# A minibinder against a bacterial CHC2 zinc finger

The target was a bacterial protein containing a CHC2-type zinc finger domain, and the sequence used may represent only that domain. Its binding site lay across a set of strands and their adjoining loops.

Target sequence: MAGYSPALLDEIRTGIDLVDLIGRFVNLRKAGVNFKGLCPFHSEKTPSFMVNPKKGIFHCFGCGVGGDAFGFLMRQDRLTFPEAVRALAR

Starting minibinder, 69 residues: GYEIIRDKDGSLRVIYKFEKGFEIEYDLKMSKEETEKAKKRLKEKTGYSSDYVDFIFDVAEEMLKEELQ

Folding the sequences together gives this model.
């Protein structure tokens, strides 16, 4: 499965509820239009990990990592990009 | 990282620090024009999308509103 079209990737992103996905790993609480929790990628006691479900993005204000659903799974489950695409396309 | 600073008059600012000494600053008193200018600088320095930049500033505003409660 070489190559992924931008349209395919956008379709997958649009179909993902990022709060639901990340919430499997992080205890998220609503903060306005965003959700917040403790970052799964670095150690912290004050929640600085923020998720915007409408935009489909996250960012940690403590360590600076951020991205979309693909980037999250690649970091969280240590997946390659093709593996993350397969996981989210189901 | 970030810092929330309480000034002597009780007003709050947040400073978000990026690599190589680049920082953004936000406070609740910033005008819409000042905020858009700061967003443009962040976008230029990082290459972030407009949505991502908006997200960062929305979070900065929420952080300060929570601190005031």
């Amino acid at each position: 499965m070489a190559g992924y079209s931008p349209a395919l990737l956008d379709e997958i992103r649009t179909g993902i509820d990022l709060v639901d996905l990340i919430g499997r790993f992080v205890n998220l609480r609503k903060a306005g239009v965003n959700f917040k929790g403790l970052c799964p990628f670095h150690s912290e006691k004050t929640p600085s990990f923020m998720v915007n479900p409408k935009k489909g993005i996250f960012h940690c204000f403590g360590c600076g990592v951020g991205g979309d659903a693909f980037g999250f799974l690649m970091r969280q489950d240590r997946l390659t990009f093709p593996e993350a695409v397969r996981a989210l396309a189901r | 990282g970030y810092e929330i600073i309480r000034d002597k008059d009780g007003s709050l600012r947040v400073i978000y620090k990026f690599e190589k000494g680049f920082e953004i600053e936000y406070d609740l008193k910033m005008s819409k024009e000042e905020t858009e200018k700061a967003k443009k600088r962040l976008k230029e320095k990082t290459g972030y999308s407009s949505d991502y930049v908006d997200f960062i500033f929305d979070v900065a505003e929420e952080m300060l509103k929570e601190e005031l409660q």

Nothing was measured: the structures were predictions, and every binding outcome was inferred from them. A script chose the mutations and applied each set to the incumbent, the best design so far.

In the starting model, the binder's second helix laid Tyr52, Phe55, Ile56, Val59 and Met63 across a target surface that included Met50, Ile57, His59 and Phe61. The binder's first two strands added contacts through Gly1, Tyr2 and Tyr16.

## The second helix and second strand

Design 1 was Asp51Trp+Met63Glu, both in the second helix. Binder Asp51 had grazed target Lys55 and Ile57, while Met63 had rested on target Phe61. The variant was predicted to associate far less readily than the starting design, and no reliable pose emerged. A carboxylate beside an aromatic ring may have been costly, although the bulky tryptophan could also have contributed.

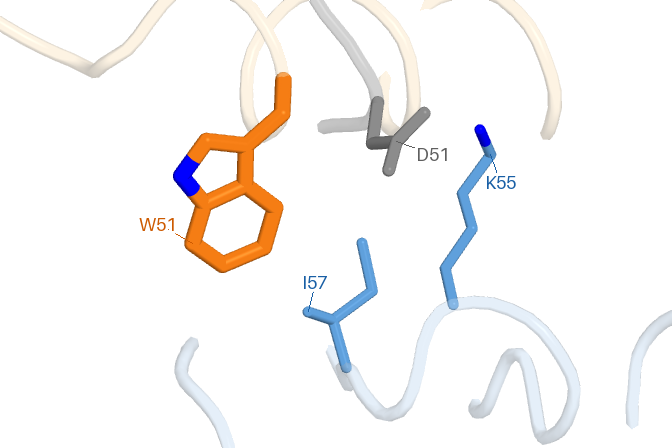
Asp51Trp near target Lys55 and Ile57, with the old side chain gray, the new one orange and target residues blue. Each close-up shows one of several predicted models, with close polar atoms joined by dashes; the discussion ignores those that don't recur across predictions.

Design 2 carried Glu3Lys+Tyr16His. Binder Glu3, in the first strand, had made no lasting contact; Tyr16, in the second, had hydrogen-bonded to target His59 and lain against both it and Phe61. Predicted binding went up, and this became the incumbent. His16 kept the hydrogen bond and the Phe61 contact, while binder Phe18 reached target His59 and binder Glu19 reached target Gly64 and Val65. The smaller ring may have let these neighbors approach, though neither mutation was tested alone.

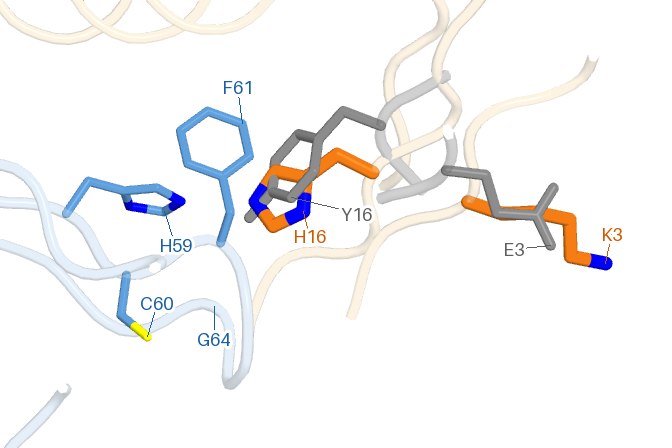
Glu3Lys+Tyr16His, shown with target His59, Cys60, Phe61 and Gly64.

Design 3, His16Arg+Glu66Tyr, replaced that binder histidine and a second-helix glutamate that had formed a salt bridge with target Lys36. Computed affinity fell. Arg16 lay against target Phe61 and hydrogen-bonded to its backbone, and Tyr66 met target Pro47. The salt bridge, the hydrogen bond from position 16 to target His59 and the recently gained Phe18 and Glu19 contacts disappeared, probably outweighing added packing around target Phe61.

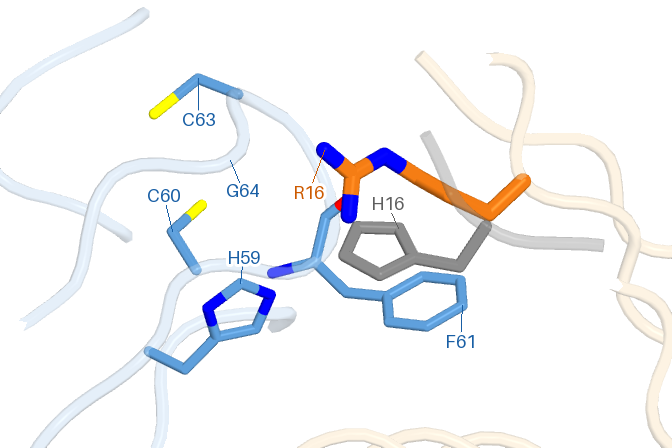
His16Arg beside target His59, Cys60, Phe61, Cys63 and Gly64.

## The helix center and the loop

Design 4 combined Asp54Asn+Phe55Arg+Ile56Pro in the second helix. Asp54 had brushed target Lys55, Ile56 had touched target His59 and Phe61, and Phe55 had nestled among target Asn34, Met50, Val51, Asn52, Ile57, Phe58 and His59. This binder was expected to bind far more weakly than the incumbent, and it could not be placed with confidence. Burying a charge and putting proline in a helix were both plausible causes.

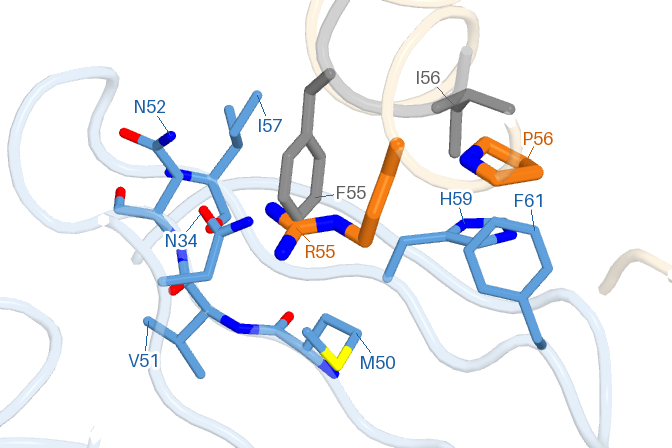
Phe55Arg+Ile56Pro laid onto the incumbent's pose, with target Met50, Ile57, His59 and Phe61.

Design 5 was Lys17Asn+Glu19Tyr+Phe55Tyr. Besides that central phenylalanine, it changed second-strand Lys17, which had skimmed target Gly64, and loop residue Glu19, which had a backbone hydrogen bond to target Gly64, contact with Val65 and a salt bridge to Arg75. The variant was modelled as associating far less readily, with no dependable pose. The site around binder position 55 may not have accommodated a hydroxyl, but the other mutations confounded that reading.

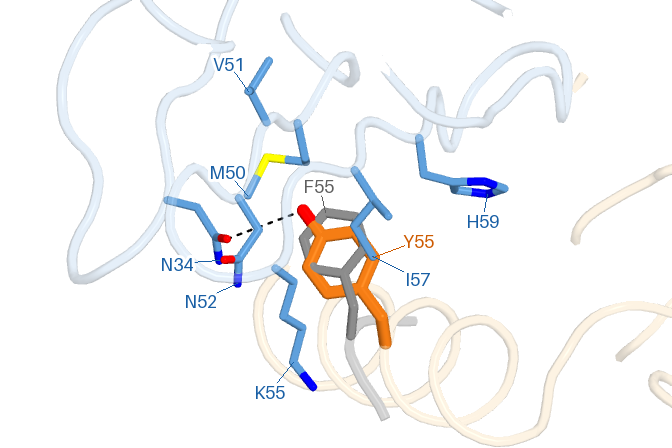
Phe55Tyr among target Asn34, Met50, Val51, Asn52, Ile57 and His59.

Design 6, Glu19Asp+Ile56Met+Met63Arg, shortened the same loop residue and replaced two helix residues that had leaned on target Phe61. Predicted binding dropped sharply, and the complex had no well-defined arrangement. As in design 1, a charge at binder position 63 may have suited the nonpolar surface poorly.

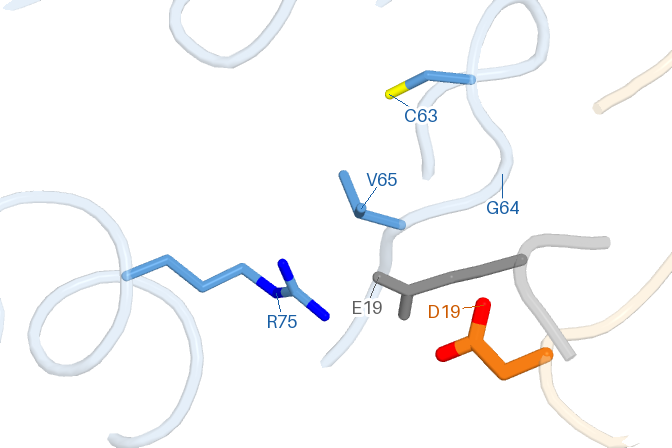
Glu19Asp with target Cys63, Gly64, Val65 and Arg75.

Design 7 introduced Glu19Leu+Glu44Arg. Glu19 had linked the binder's loop to target Gly64, Val65 and Arg75, whereas Glu44, in the first helix, had no regular partner on the target. Computed affinity was about level, and design 2 remained the incumbent. Leu19 settled against target Gly64 and Val65, and binder Asp51 traded a backbone hydrogen bond to target Lys55 for a salt bridge. The loop's polar contacts thus appeared replaceable.

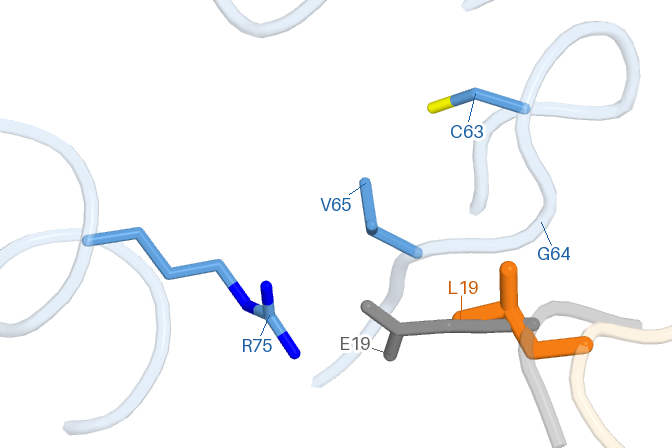
Glu19Leu with target Cys63, Gly64, Val65 and Arg75.

## Around target His59 and Phe61

Design 8 was Gly1Phe+His16Leu. Binder Gly1 had paired backbone to backbone with target Gly62, and His16 had engaged target His59 and Phe61. This binder was predicted to bind more weakly. Phe1 made backbone hydrogen bonds to target Phe61 and Gly62, and Leu16 still touched Phe61. Leucine's side chain, however, could not hydrogen-bond to His59, and binder Glu19 lost target Gly64 and Val65, which may explain the decline.

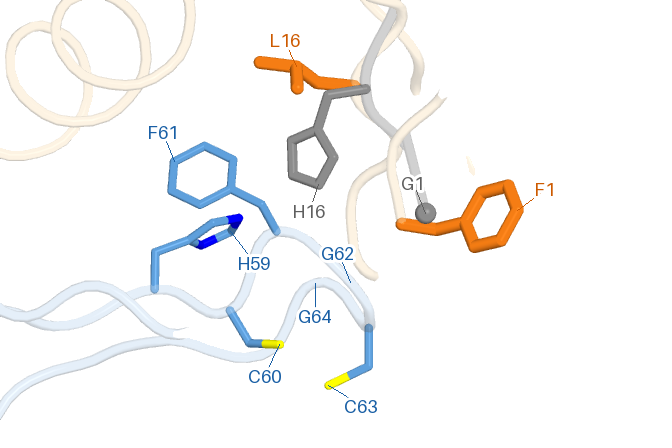
Gly1Phe+His16Leu alongside target His59 through Gly64.

Design 9 carried Glu19Thr+Tyr52Glu+Asp54Glu. Binder Tyr52 had covered target Ile57, His59 and Gly66 and hydrogen-bonded to His59; Glu19 had made its loop contacts, and Asp54 had grazed target Lys55. The variant was expected to associate far less readily. Glu52 kept the hydrogen bond and the Gly66 contact but no longer packed against Ile57 or His59, while Thr19 found no stable partner. A hydrogen bond seemed a poor substitute for aromatic packing, though the loop may have shared the blame.

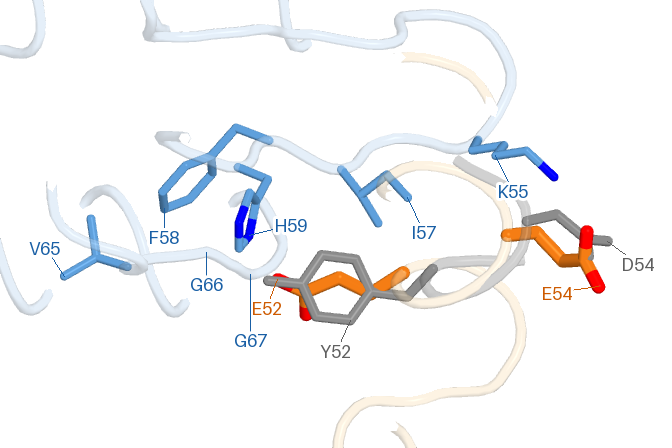
Tyr52Glu+Asp54Glu near target Lys55, Ile57, His59 and Gly66.

Design 10, Tyr2Gln+Met63Tyr, changed a first-strand residue and a second-helix residue that had both touched target Phe61. Modelled binding went down. Gln2 retained its contact, but Tyr63 made no consistent one, and binder Phe55 lost target Val51. Thinner nonpolar coverage of Phe61 was a likely reason.

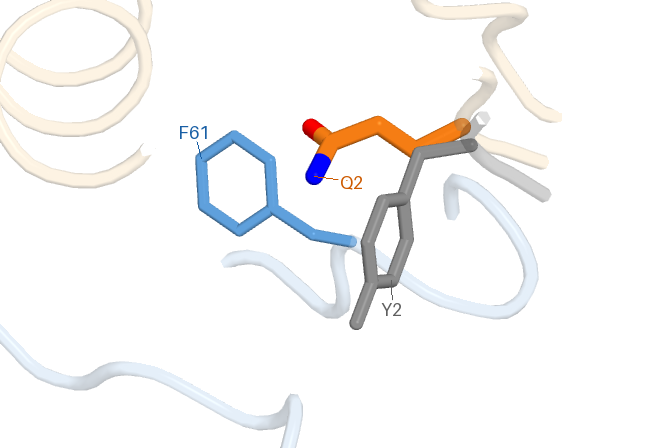
Tyr2Gln next to target Phe61.

Design 11 was His16Tyr+Asp51Ser. It restored the starting tyrosine where His16 had met target His59 and Phe61, and replaced an aspartate that had touched target Lys55 and made a backbone hydrogen bond to it. Predicted affinity was lower. Tyr16 hydrogen-bonded to His59 and Ser51 to Lys55, but the contacts that binder Phe18 and Glu19 had gained in design 2 vanished. Because binder Lys3 was still present, this suggested that histidine had enabled them.

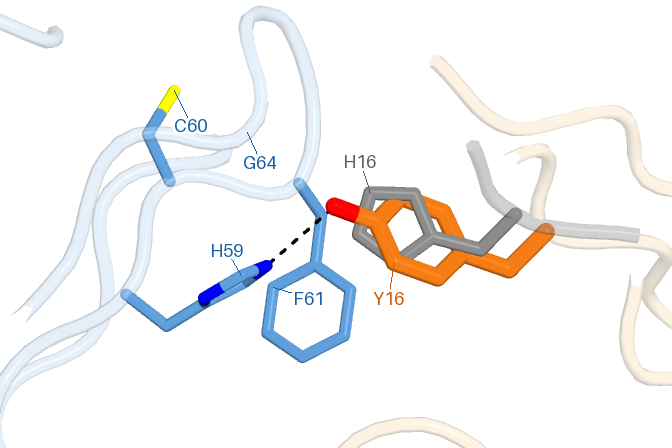
His16Tyr beside target His59, Cys60, Phe61 and Gly64.

## The loop and the helix over target Met50

Design 12 combined Glu19Leu+Glu44Arg+Val59Ala, repeating design 7's pair and trimming a second-helix valine that had sat on target Met50 and Phe61. This binder was predicted to bind more strongly and became the incumbent, carrying all three mutations forward. Ala59 kept both contacts, Leu19 touched target Gly64, and binder Tyr2 reached target Ser48. Since the pair alone had made little difference, the comparison credited Val59Ala in this background. A methyl group perhaps let the helix sit more comfortably.

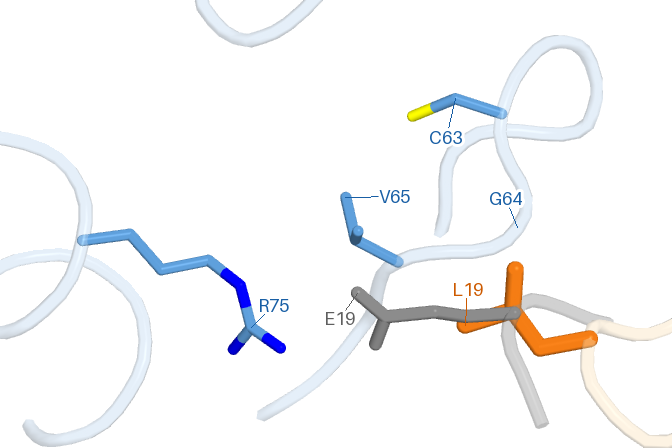
Glu19Leu near target Cys63, Gly64, Val65 and Arg75.

Design 13 was Phe18Met+Leu19Tyr+Ala59Trp. Binder Phe18 had rested on target His59, Leu19 on target Gly64, and Ala59 on target Met50 and Phe61. The variant was computed to associate far less readily than the new incumbent. Trp59 touched the same partners as alanine and Tyr19 added a backbone hydrogen bond to Gly64, but Met18 only skimmed the target. Crowding at binder position 59 would fit the earlier preference for alanine, although losing the Phe18 ring could also have mattered.

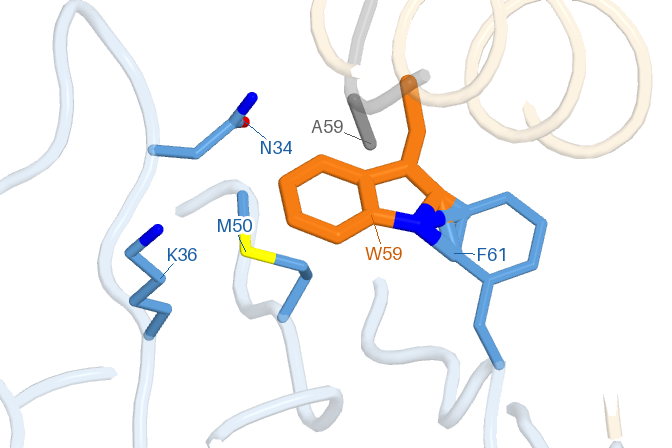
Ala59Trp among target Asn34, Lys36, Met50 and Phe61.

Design 14 introduced Tyr2Asp+Phe55Met+Met63Ala. Binder Tyr2 had contacted target Ser48 and Phe61, Phe55 had filled the middle of the site, and Met63 had also touched target Phe61. Predicted binding fell steeply, leaving no trustworthy pose. Removing two aromatic rings and a long nonpolar side chain probably sacrificed too much packing, though their separate contributions were unknown.

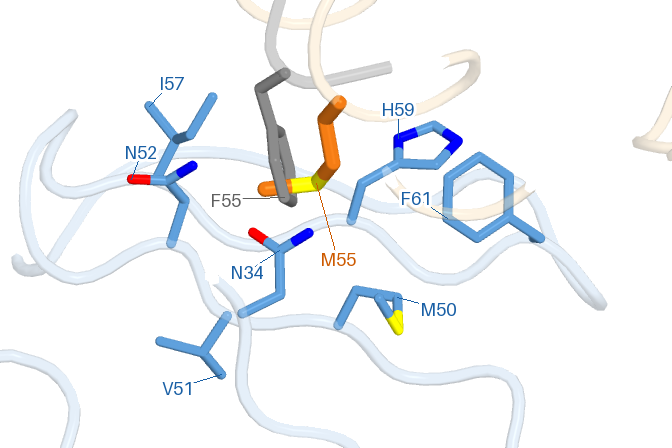
Phe55Met with target Asn34, Met50, Ile57, His59 and Phe61.

## The C-terminal part of the second helix

Design 15 carried Asp27Ser+Glu62Gly. Binder Asp27, in the third strand, had no persistent target contact, and Glu62, in the second helix, had lain against target Ala31. Computed affinity rose, making this the incumbent. Neither new residue engaged the target steadily, but binder Met63 gained contact with target Met50. Removing the glutamate side chain may have let the helix settle, although the contacts explained little and neither mutation was isolated.

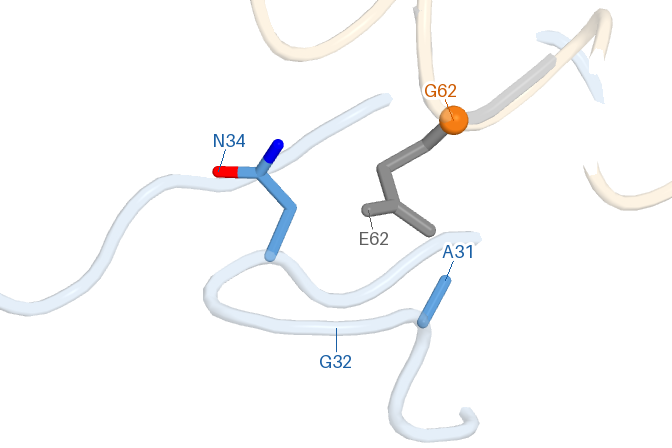
Glu62Gly near target Ala31, Gly32 and Asn34.

Design 16 was Met63Phe+Leu68Ala. Binder Met63 had spanned target Met50 and Phe61, while Leu68, near the helix end, had no stable target contact. This binder was expected to bind more weakly than the incumbent. Phe63 kept both partners and Ala68 found none, so the contacts did not account for the result. The leucine might have supported the binder's own fold.

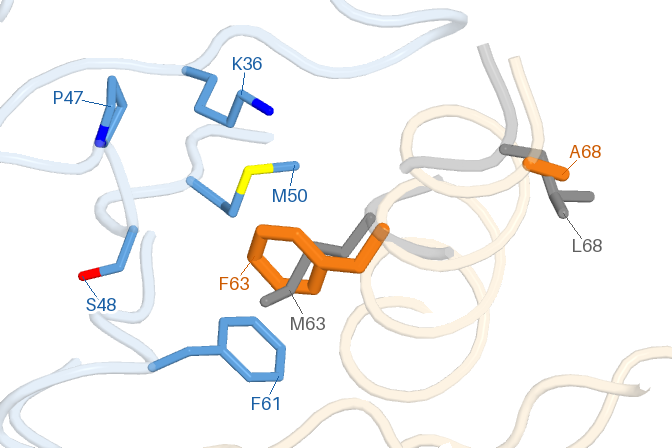
Met63Phe+Leu68Ala with target Lys36, Pro47, Ser48, Met50 and Phe61.

Design 17, Tyr2Met+Met63Phe, paired the same helix mutation with replacement of the tyrosine that had touched target Ser48 and Phe61. The variant was predicted to associate about as readily as the incumbent, which was retained. Met2 lay against target Phe61 and made a backbone hydrogen bond with it, and Phe63 reached target Lys36, Ser48, Met50 and Phe61. Phenylalanine seemed tolerable in this pairing, but the extra contacts brought no clear gain.

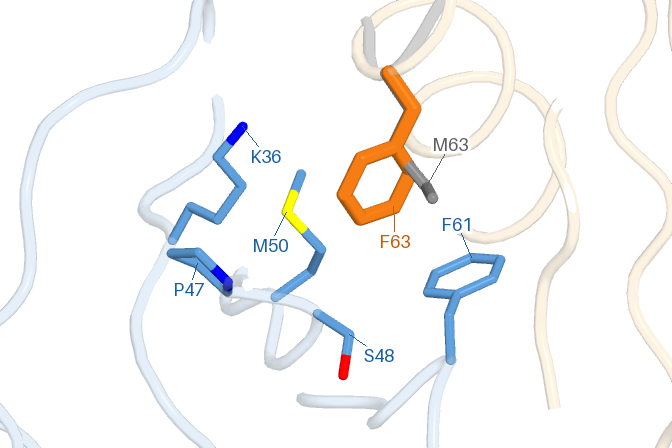
Met63Phe beside target Lys36, Pro47, Ser48, Met50 and Phe61.

## The whole interface

The best was design 15, which carried Glu3Lys+Tyr16His+Glu19Leu+Asp27Ser+Glu44Arg+Val59Ala+Glu62Gly. It was predicted to bind far better than the starting design, with a confidently modelled interface.

Final sequence: GYKIIRDKDGSLRVIHKFLKGFEIEYSLKMSKEETEKAKKRLKRKTGYSSDYVDFIFDAAEGMLKEELQ

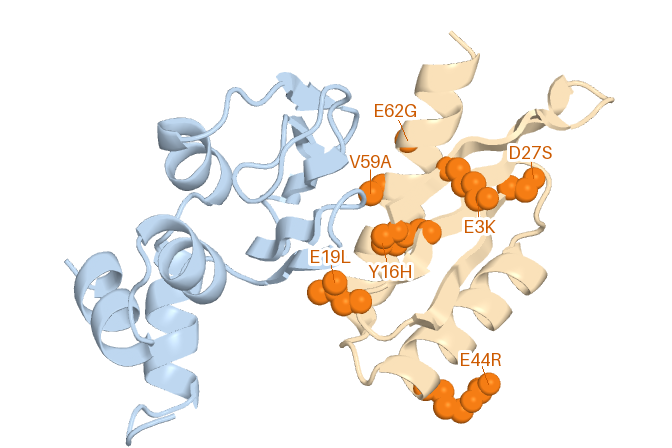
The final complex, with the target pale blue, the binder pale orange and side chains that differ from the start as orange spheres.

The predictions favored an aromatic center, with binder Phe55 spanning the target's strands and binder Tyr52 and Phe18 against target His59. Around target Phe61 they favored largely nonpolar side chains at binder positions 2, 56 and 63, and a small alanine at position 59, which also faced target Met50. At binder position 16, designs with histidine, a compact ring able to hydrogen-bond to target His59, fared better than those with tyrosine, arginine or leucine.

At the rim, the favored design paired binder Asp51 and Glu66 with target Lys55 and Lys36, and hydrogen-bonded binder Gly1 and Asp58 to target Gly62 and Asn34. Binder position 19 accepted glutamate or leucine, and glycine at 62 accompanied a gain. The predictions disfavored designs that replaced binder Phe55 or Tyr52, or put bulk at 59, charge at 63 or proline in the contact helix, although each of those changes was tested only alongside other mutations.